Target, UPF0178 protein IME96_06635 from a Pseudomonadota bacterium: MESSEIGGDAKSQTEAAPRLFIDADGFPNIDLSLEIAKNNHIDVVLVGNYTQNLSRFEGRQGVEIMEVAEGSDAADFSIISAVKKGDMLLTGDIGLASVVLAAGVKVLDSRGNEYRAETIDYRLHKRHEGKKRRRGGGRTKGPRKLTSDDIEKFENKLNRLIDMASPSTSSG

Starting nanobody (VHH), numbered sequentially along the chain: EVQLVESGGGLVQAGGSLGLSCSASGLTTSSYPMGWYRQAPGKQREFVARINTYGRTHYADTVKGRFTISRDNAKNTVYLQMNSLKPEDTAVYYCSSYASVYGEYWGQGTLVTVSS

Predicted complex (target, then binder):
Amino acid sequence: MESSEIGGDAKSQTEAAPRLFIDADGFPNIDLSLEIAKNNHIDVVLVGNYTQNLSRFEGRQGVEIMEVAEGSDAADFSIISAVKKGDMLLTGDIGLASVVLAAGVKVLDSRGNEYRAETIDYRLHKRHEGKKRRRGGGRTKGPRKLTSDDIEKFENKLNRLIDMASPSTSSG
Amino acid sequence: EVQLVESGGGLVQAGGSLGLSCSASGLTTSSYPMGWYRQAPGKQREFVARINTYGRTHYADTVKGRFTISRDNAKNTVYLQMNSLKPEDTAVYYCSSYASVYGEYWGQGTLVTVSS
């Protein structure tokens, strides 16, 4: 367990090579996301626990598996401590999104919606109300099933996000 | 065990060039993102350059166009070619790897001094 003091909060903390973090807990587009990252030559950090069958991705070029303890808090802590400015995150967890947005990380959900600082509080409040209603026995609809249009939107938005994050420099 | 060993540091005049090497053992440099960081006296360690597993490179704004990171898979070695050196490039340069969530591996560093 090695801590790092990479890049303080000074101007010298810039231009980190973008990586794509995937919060695997409940994220449905993992295989598509890995293919998009591969085609764009972006390294991936796939974060999840043993129940999520991440071993099927072992040995893939550009894919690091970050195995964490069971429970959503374990993945959140690992992602928060590992991300750097310029990284990207795929998650449906708006709480996690709100934290990493402050660190300069771009965040996209499985339907291609980008989390944005100006709207994050509204979305967080709306999700919190949904959880509260379920615990109290209320009736809220769960997320609707992904359609082919949702998947196409996600694919287009992820490609655009990577393109905007990528510097134009060529590899040696 | 993972070991990263930097070499090639030294004294160089402003405007000159210097090449750094980072020899790795215990990990394959083509399988993980590799990077160079530097720390000037009294300052925080700062990012310099990174090369990902596909060979895509990324540079800090302060070195872009002057420094080039590269990798030789046969020698399991990462390089930093530094051109048009300035006194503000004076620092200890560290090779690093992001091999796992627990493994940001670092070398001991090599000192580069750029005289005016």

The target site included strand residues R19, F21, V45 and V63 to M66, helix residues K38 and N40, and loops spanning E15 to P18, H41 to D43 and R60 to G62, with K84 and S166 also contributing. All structures and binding effects here were computed, not measured. The starting nanobody could not be placed reliably on the target.

## Mutant 1: V101N

The story with V101N was that it was predicted to bind worse. It put a polar amide in place of a hydrophobic CDR3 side chain, but neither version docked reliably, so contacts could not explain the loss.

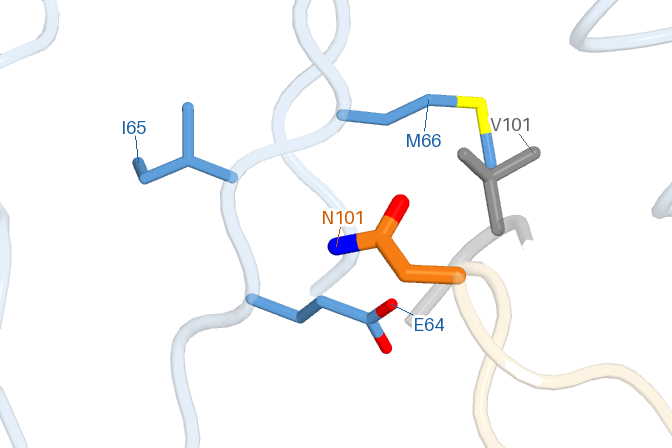
V101N near target E64, I65 and M66, with the old side chain gray, the new one orange and target residues blue. Only one of the repeated predictions is pictured each time, with dashes for its possible hydrogen bonds; the text counts only contacts that most of the models share.

## Mutant 2: Y59W

The Y59W mutant was predicted to bind about as well as the start. A larger aromatic ring in CDR2 left the placement uncertain, and the substitution was not kept.

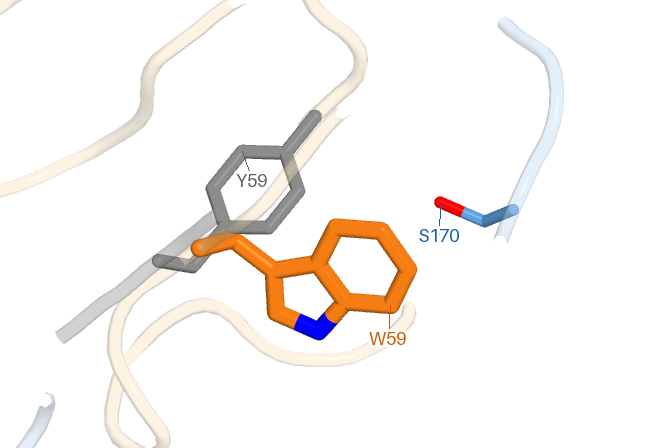
Y59W near target S170.

## Mutant 3: E104K

Where E104K was made, predicted affinity slipped. This reversed a charge in CDR3, but there was no dependable pose from which to read a cause.

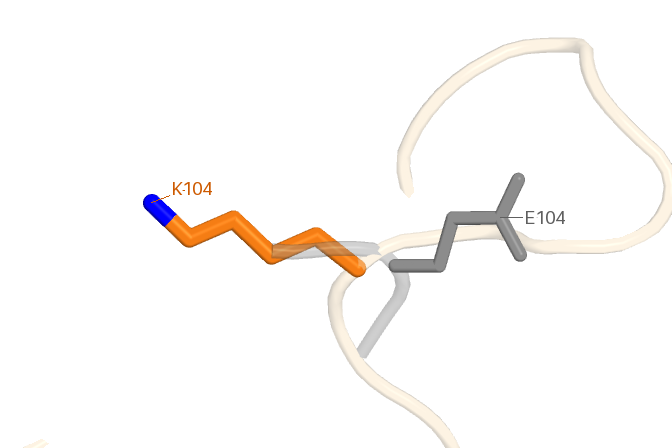
E104K, with the old binder laid onto the new pose.

## Mutant 4: Y54D

With Y54D, the modelled hold on the target loosened. A small acid replaced a CDR2 aromatic ring, and the binding mode remained unresolved.

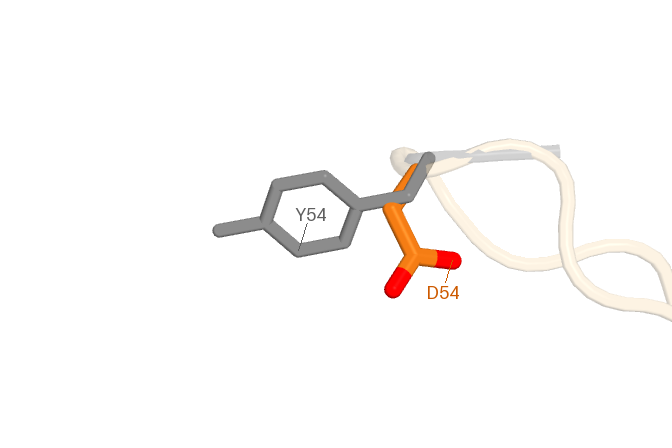
Y54D, with the old binder laid onto the new pose.

## Mutant 5: H58E

With H58E, computed binding came out weaker than for the start, which remained the best design so far. This CDR2 ring-to-acid change also gave no trustworthy contacts to interpret.

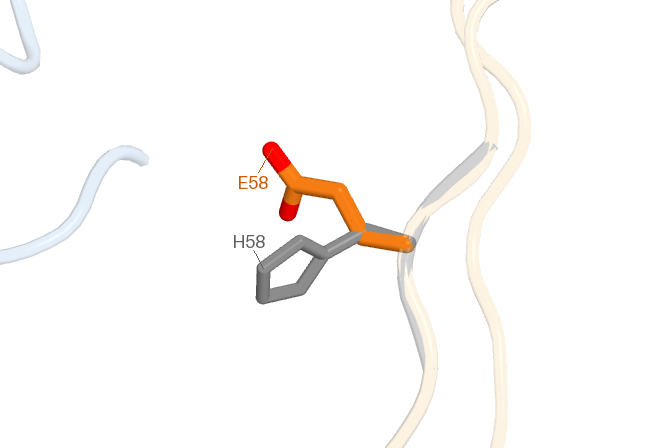
H58E, with the old binder laid onto the new pose.

## Mutant 6: Y54W+A99S

Relative to the start, Y54W+A99S was predicted to favor complex formation, and both substitutions were kept. A well-defined pose emerged. Binder W54 lay against target K38, H41, I42, Q61 and G62 and hydrogen-bonded to D43, while binder S99 hydrogen-bonded to target E64.

Tryptophan offers a broad surface and a ring NH donor, and serine adds a hydroxyl that alanine lacks. Both plausibly suited their acidic partners, though their contributions could not be separated.

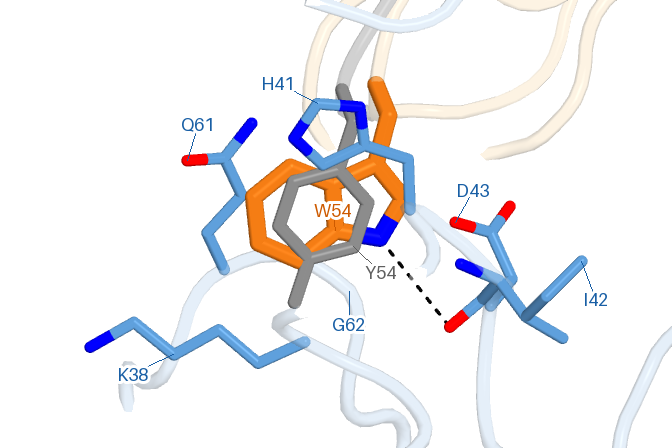
Y54W among target K38, H41, I42, D43, Q61 and G62.

## Mutant 7: S100A

The result for S100A was better predicted binding, and it was carried forward. Like serine, alanine touched target V45 and made a backbone hydrogen bond to target E64. The pose shifted, bringing binder F47 against target E15. The unchanged local contacts did not explain the gain, though a methyl may suit the nonpolar V45 better than a hydroxyl does.

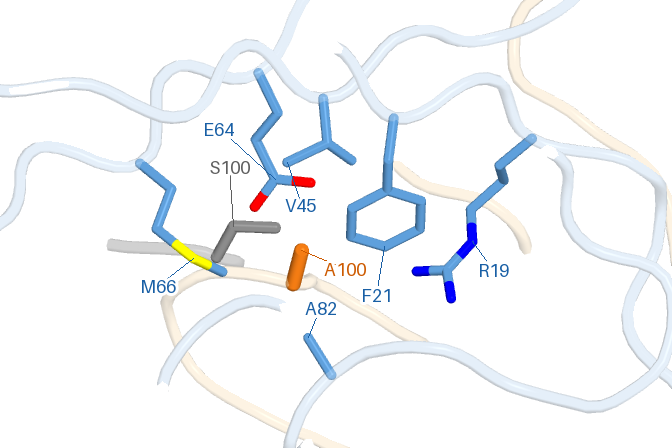
S100A near target R19, F21, V45 and E64.

## Mutant 8: Y98Q+A100K

The Y98Q+A100K mutant was predicted to bind far worse, and lost its reliable pose. Binder Y98 had rested against target R19 and K84, hydrogen-bonding to R19 and the A82 backbone. Glutamine removed that ring, while lysine put a long, charged chain where alanine had met target V45. Either could have been responsible.

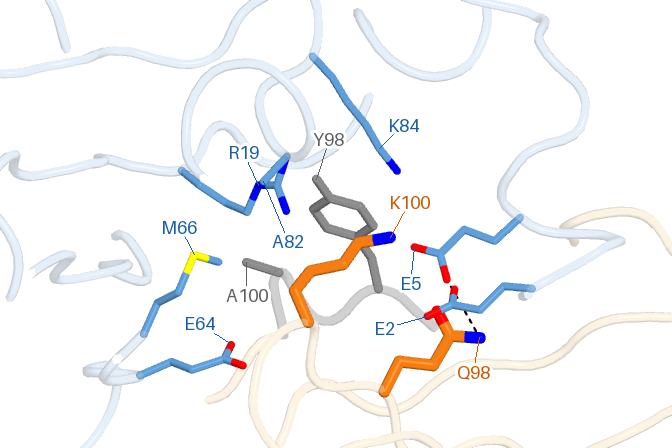
Y98Q+A100K near target R19, E64, M66, A82 and K84.

## Mutant 9: Y105T

Where Y105T was made, predicted affinity was preserved, and the substitution was not adopted. The CDR3 tyrosine had only grazed target S4, and threonine made no lasting contact. Although the pose shifted, this position appeared to contribute little.

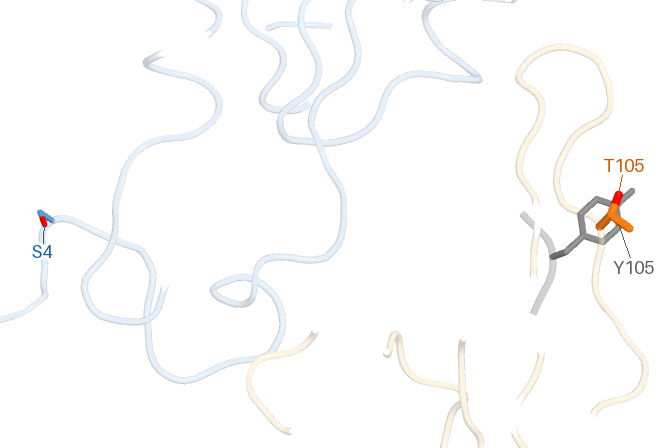
Y105T near target S4.

## Mutant 10: A100V

With A100V, the modelled hold on the target was essentially unchanged, so alanine stayed. Valine retained the contact with target V45 and the backbone bond to E64, and added packing against E64 and M66. However, binder Y98 lost its contacts with target R19 and its bond to the A82 backbone. The gains and losses may have cancelled.

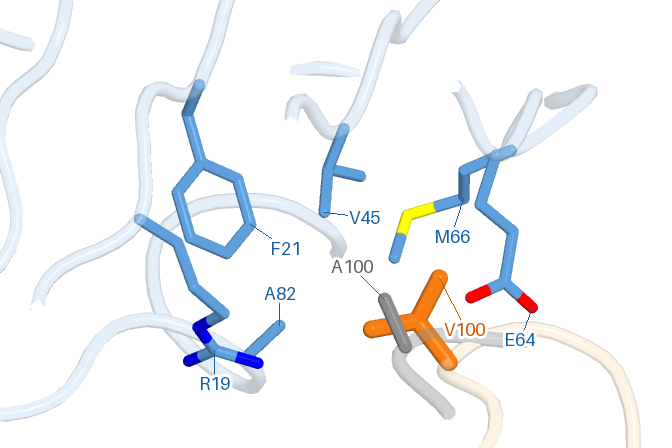
A100V near target R19, V45, E64, M66 and A82.

## Mutant 11: R50L+W54Y

With R50L+W54Y, computed binding came out far weaker than for the best design so far, and the pose became uncertain. Binder R50 had touched target A17, while W54 had covered target K38, H41, I42 and Q61 and bonded to D43. Losing tryptophan fit the poor docking of earlier Y54 designs, but R50L could also have contributed.

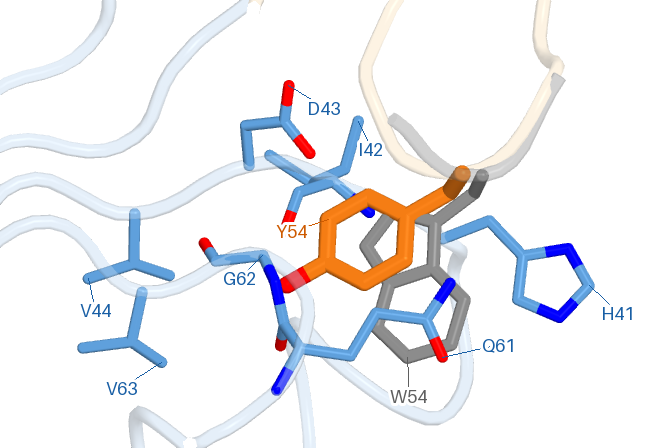
W54Y near target H41, I42, D43 and Q61, with the mutant laid onto the earlier design's pose.

## Mutant 12: H58Y

Relative to the best design so far, H58Y was predicted to favor complex formation, and it was kept. Histidine had touched only target A17, whereas tyrosine also reached P18 and S168. Aromatic rings pack well against proline, and the larger ring probably covered this loop more fully.

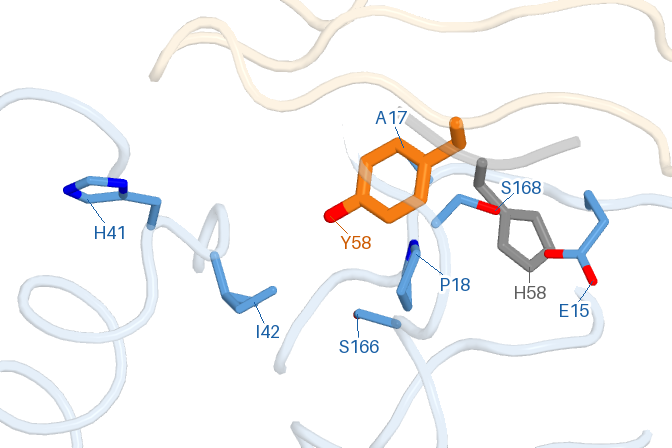
H58Y near target A17, P18 and S168.

## Mutant 13: Y32R+P33L+Y59W+Y98D

The upshot of Y32R+P33L+Y59W+Y98D was better predicted binding, and all four were carried forward. Binder Y98 had packed against target R19 and K84 and hydrogen-bonded to R19; aspartate formed salt bridges with both. In CDR1, P33 had only brushed target D43, whereas leucine packed against target A17 and R19.

Binder R32 and W59 remained peripheral, skimming target D43 and T169 respectively. As the pose shifted, binder S31 and T53 engaged target G62, and T53 stopped packing on D43. Charge pairing and leucine packing were plausible reasons for the gain, but neither was tested alone.

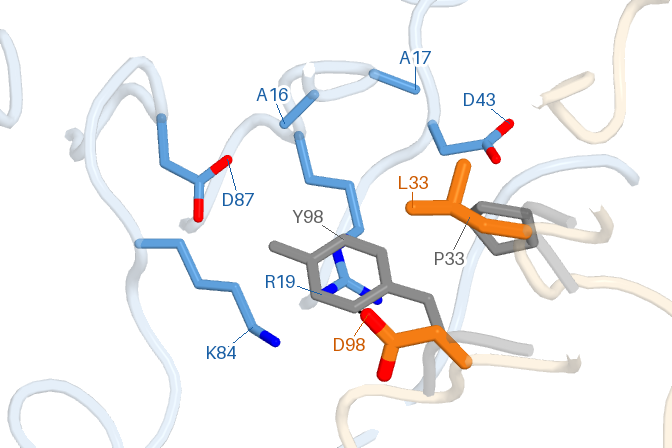
Y98D and P33L near target A17, R19, D43 and K84.

## Mutant 14: S31G+R32D+R56M+Y58S

The S31G+R32D+R56M+Y58S mutant was predicted to bind far worse. Glycine lost binder S31's hydrogen bonds to the target R60 and G62 backbone, and D32 placed a negative charge near target E64. Binder R56 had bonded to target S166 and the N40 backbone and packed against H41 and I42; methionine kept only H41. Serine at 58 touched just target A16, giving up A17 and P18. With the pose also shifting, no single loss could be blamed.

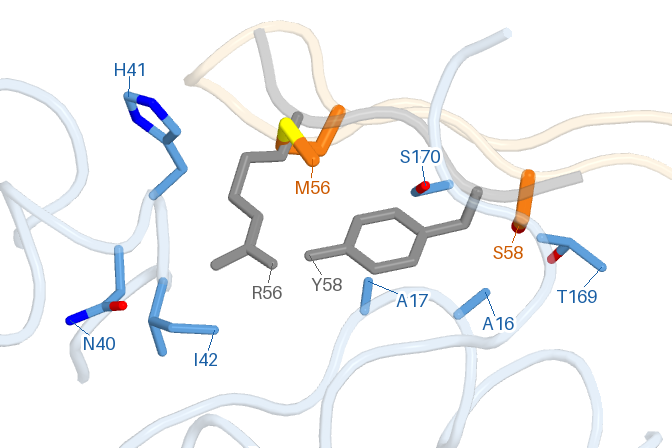
Y58S and R56M near target A16, A17, N40, H41 and I42.

## Mutant 15: Y58V

Where Y58V was made, predicted affinity slipped. Tyrosine had spanned target A16, A17 and P18, while valine touched T14 and A17. The pose moved, and binder L33 and D98 both lost target R19. A short hydrophobic side chain apparently could not replace the ring, which may have helped position the wider interface.

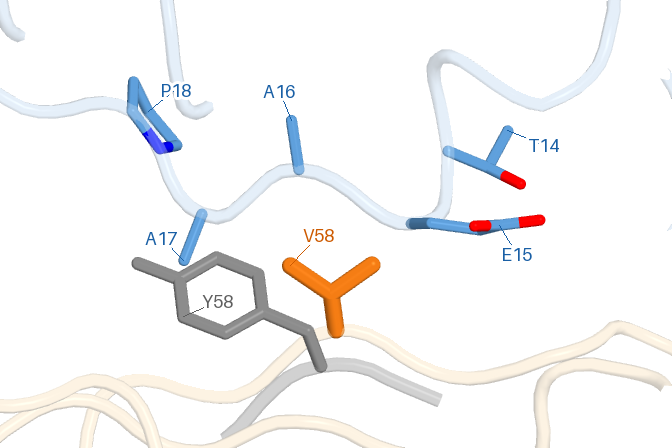
Y58V near target T14, A16, A17 and P18.

## Mutant 16: S99P

With S99P, the modelled hold on the target loosened sharply. Serine's hydrogen bond to target E64 disappeared, and proline only grazed E64 and R19. New contacts from binder S31 and V101 to the target V63–E64 segment did not compensate. Proline has no hydrogen-bond donor and restricts the backbone, either of which could have mattered.

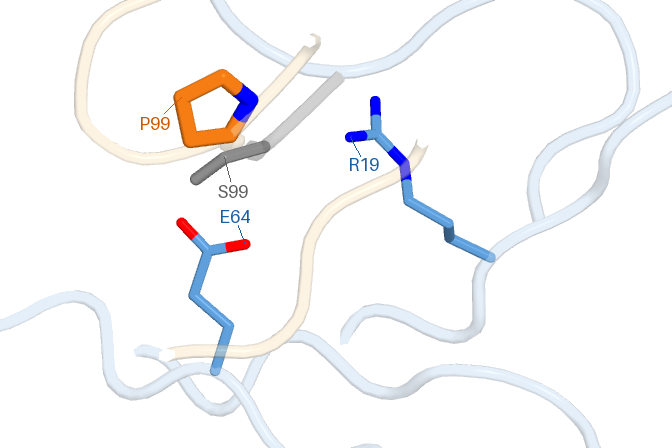
S99P near target R19 and E64.

## Mutant 17: A100S

With A100S, computed binding came out weaker than for the best design so far. Serine kept alanine's packing against target F21 and V45 and its backbone bond to E64, and even added a hydrogen bond to target R19. As in mutant 7, alanine was preferred, perhaps because shielding a hydroxyl from water beside nonpolar residues cost more than the bond repaid.

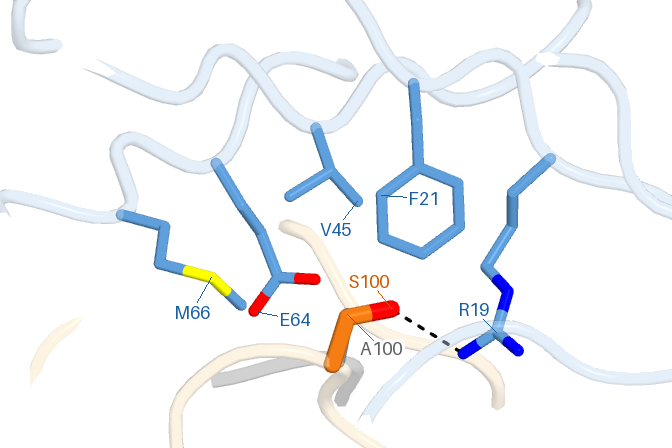
A100S near target R19, F21, V45 and E64.

## Mutant 18: S31D+R56T+S99Y+A100Q

Relative to the best design so far, S31D+R56T+S99Y+A100Q was predicted to strongly disfavor complex formation. Binder D31 lost steady contact with the target, and T56 replaced arginine's network with a bond to the target H41 backbone. Binder Y99 packed against target E64 without serine's hydrogen bond. Binder Q100 left target F21 and V45 for E64, M66 and A82. The pose shifted, and the individual effects could not be untangled.

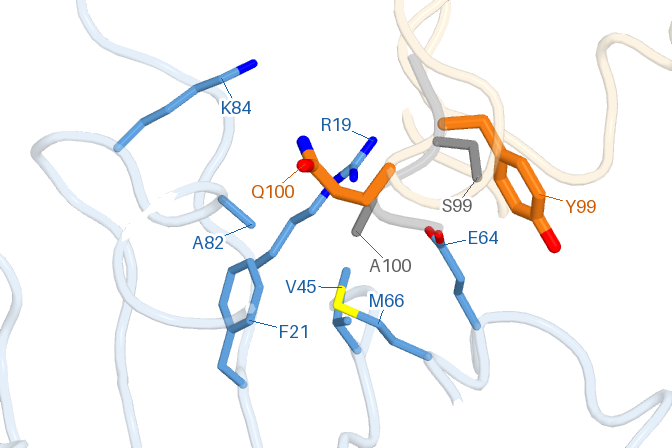
A100Q and S99Y near target F21, V45, E64, M66 and A82.

## The resulting design

Mutant 13 was the best overall, with a confidently modelled interface and far better predicted binding than the start. It carried Y32R+P33L+Y54W+H58Y+Y59W+Y98D+A99S+S100A.

Final sequence: EVQLVESGGGLVQAGGSLGLSCSASGLTTSSRLMGWYRQAPGKQREFVARINTWGRTYWADTVKGRFTISRDNAKNTVYLQMNSLKPEDTAVYYCSSDSAVYGEYWGQGTLVTVSS

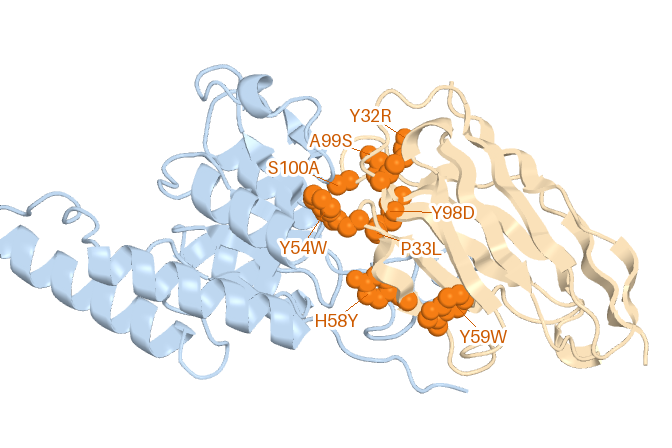
The whole final complex, with the target pale blue, the binder pale orange and side chains that differ from the start as orange spheres.

## What this target wants

In CDR2, the predictions favored large rings: binder W54 across target H41–D43 and Q61–G62, and Y58 over target A16–P18. Between them, binder R56 supplied reach and hydrogen-bond donors, while N52 and T53 bonded to the target H41–D43 loop. In CDR1, binder S31 bonded to the target backbone and L33 packed against target A17 and R19.

In CDR3, they favored an acid at binder 98 between target R19 and K84, with binder E104 also pairing with K84. Position 99 suited a small donor for target E64, and position 100 a small nonpolar side chain against target F21 and V45. Binder V101 covered target E64 and M66.

The predictions argued against proline at binder 99, serine at 100, valine in place of the ring at 58, and probably long polar side chains at 100. Support was clearest at 58, 99 and 100, where single substitutions were compared in a defined pose; the other preferences rested mainly on combined substitutions and modelled contacts.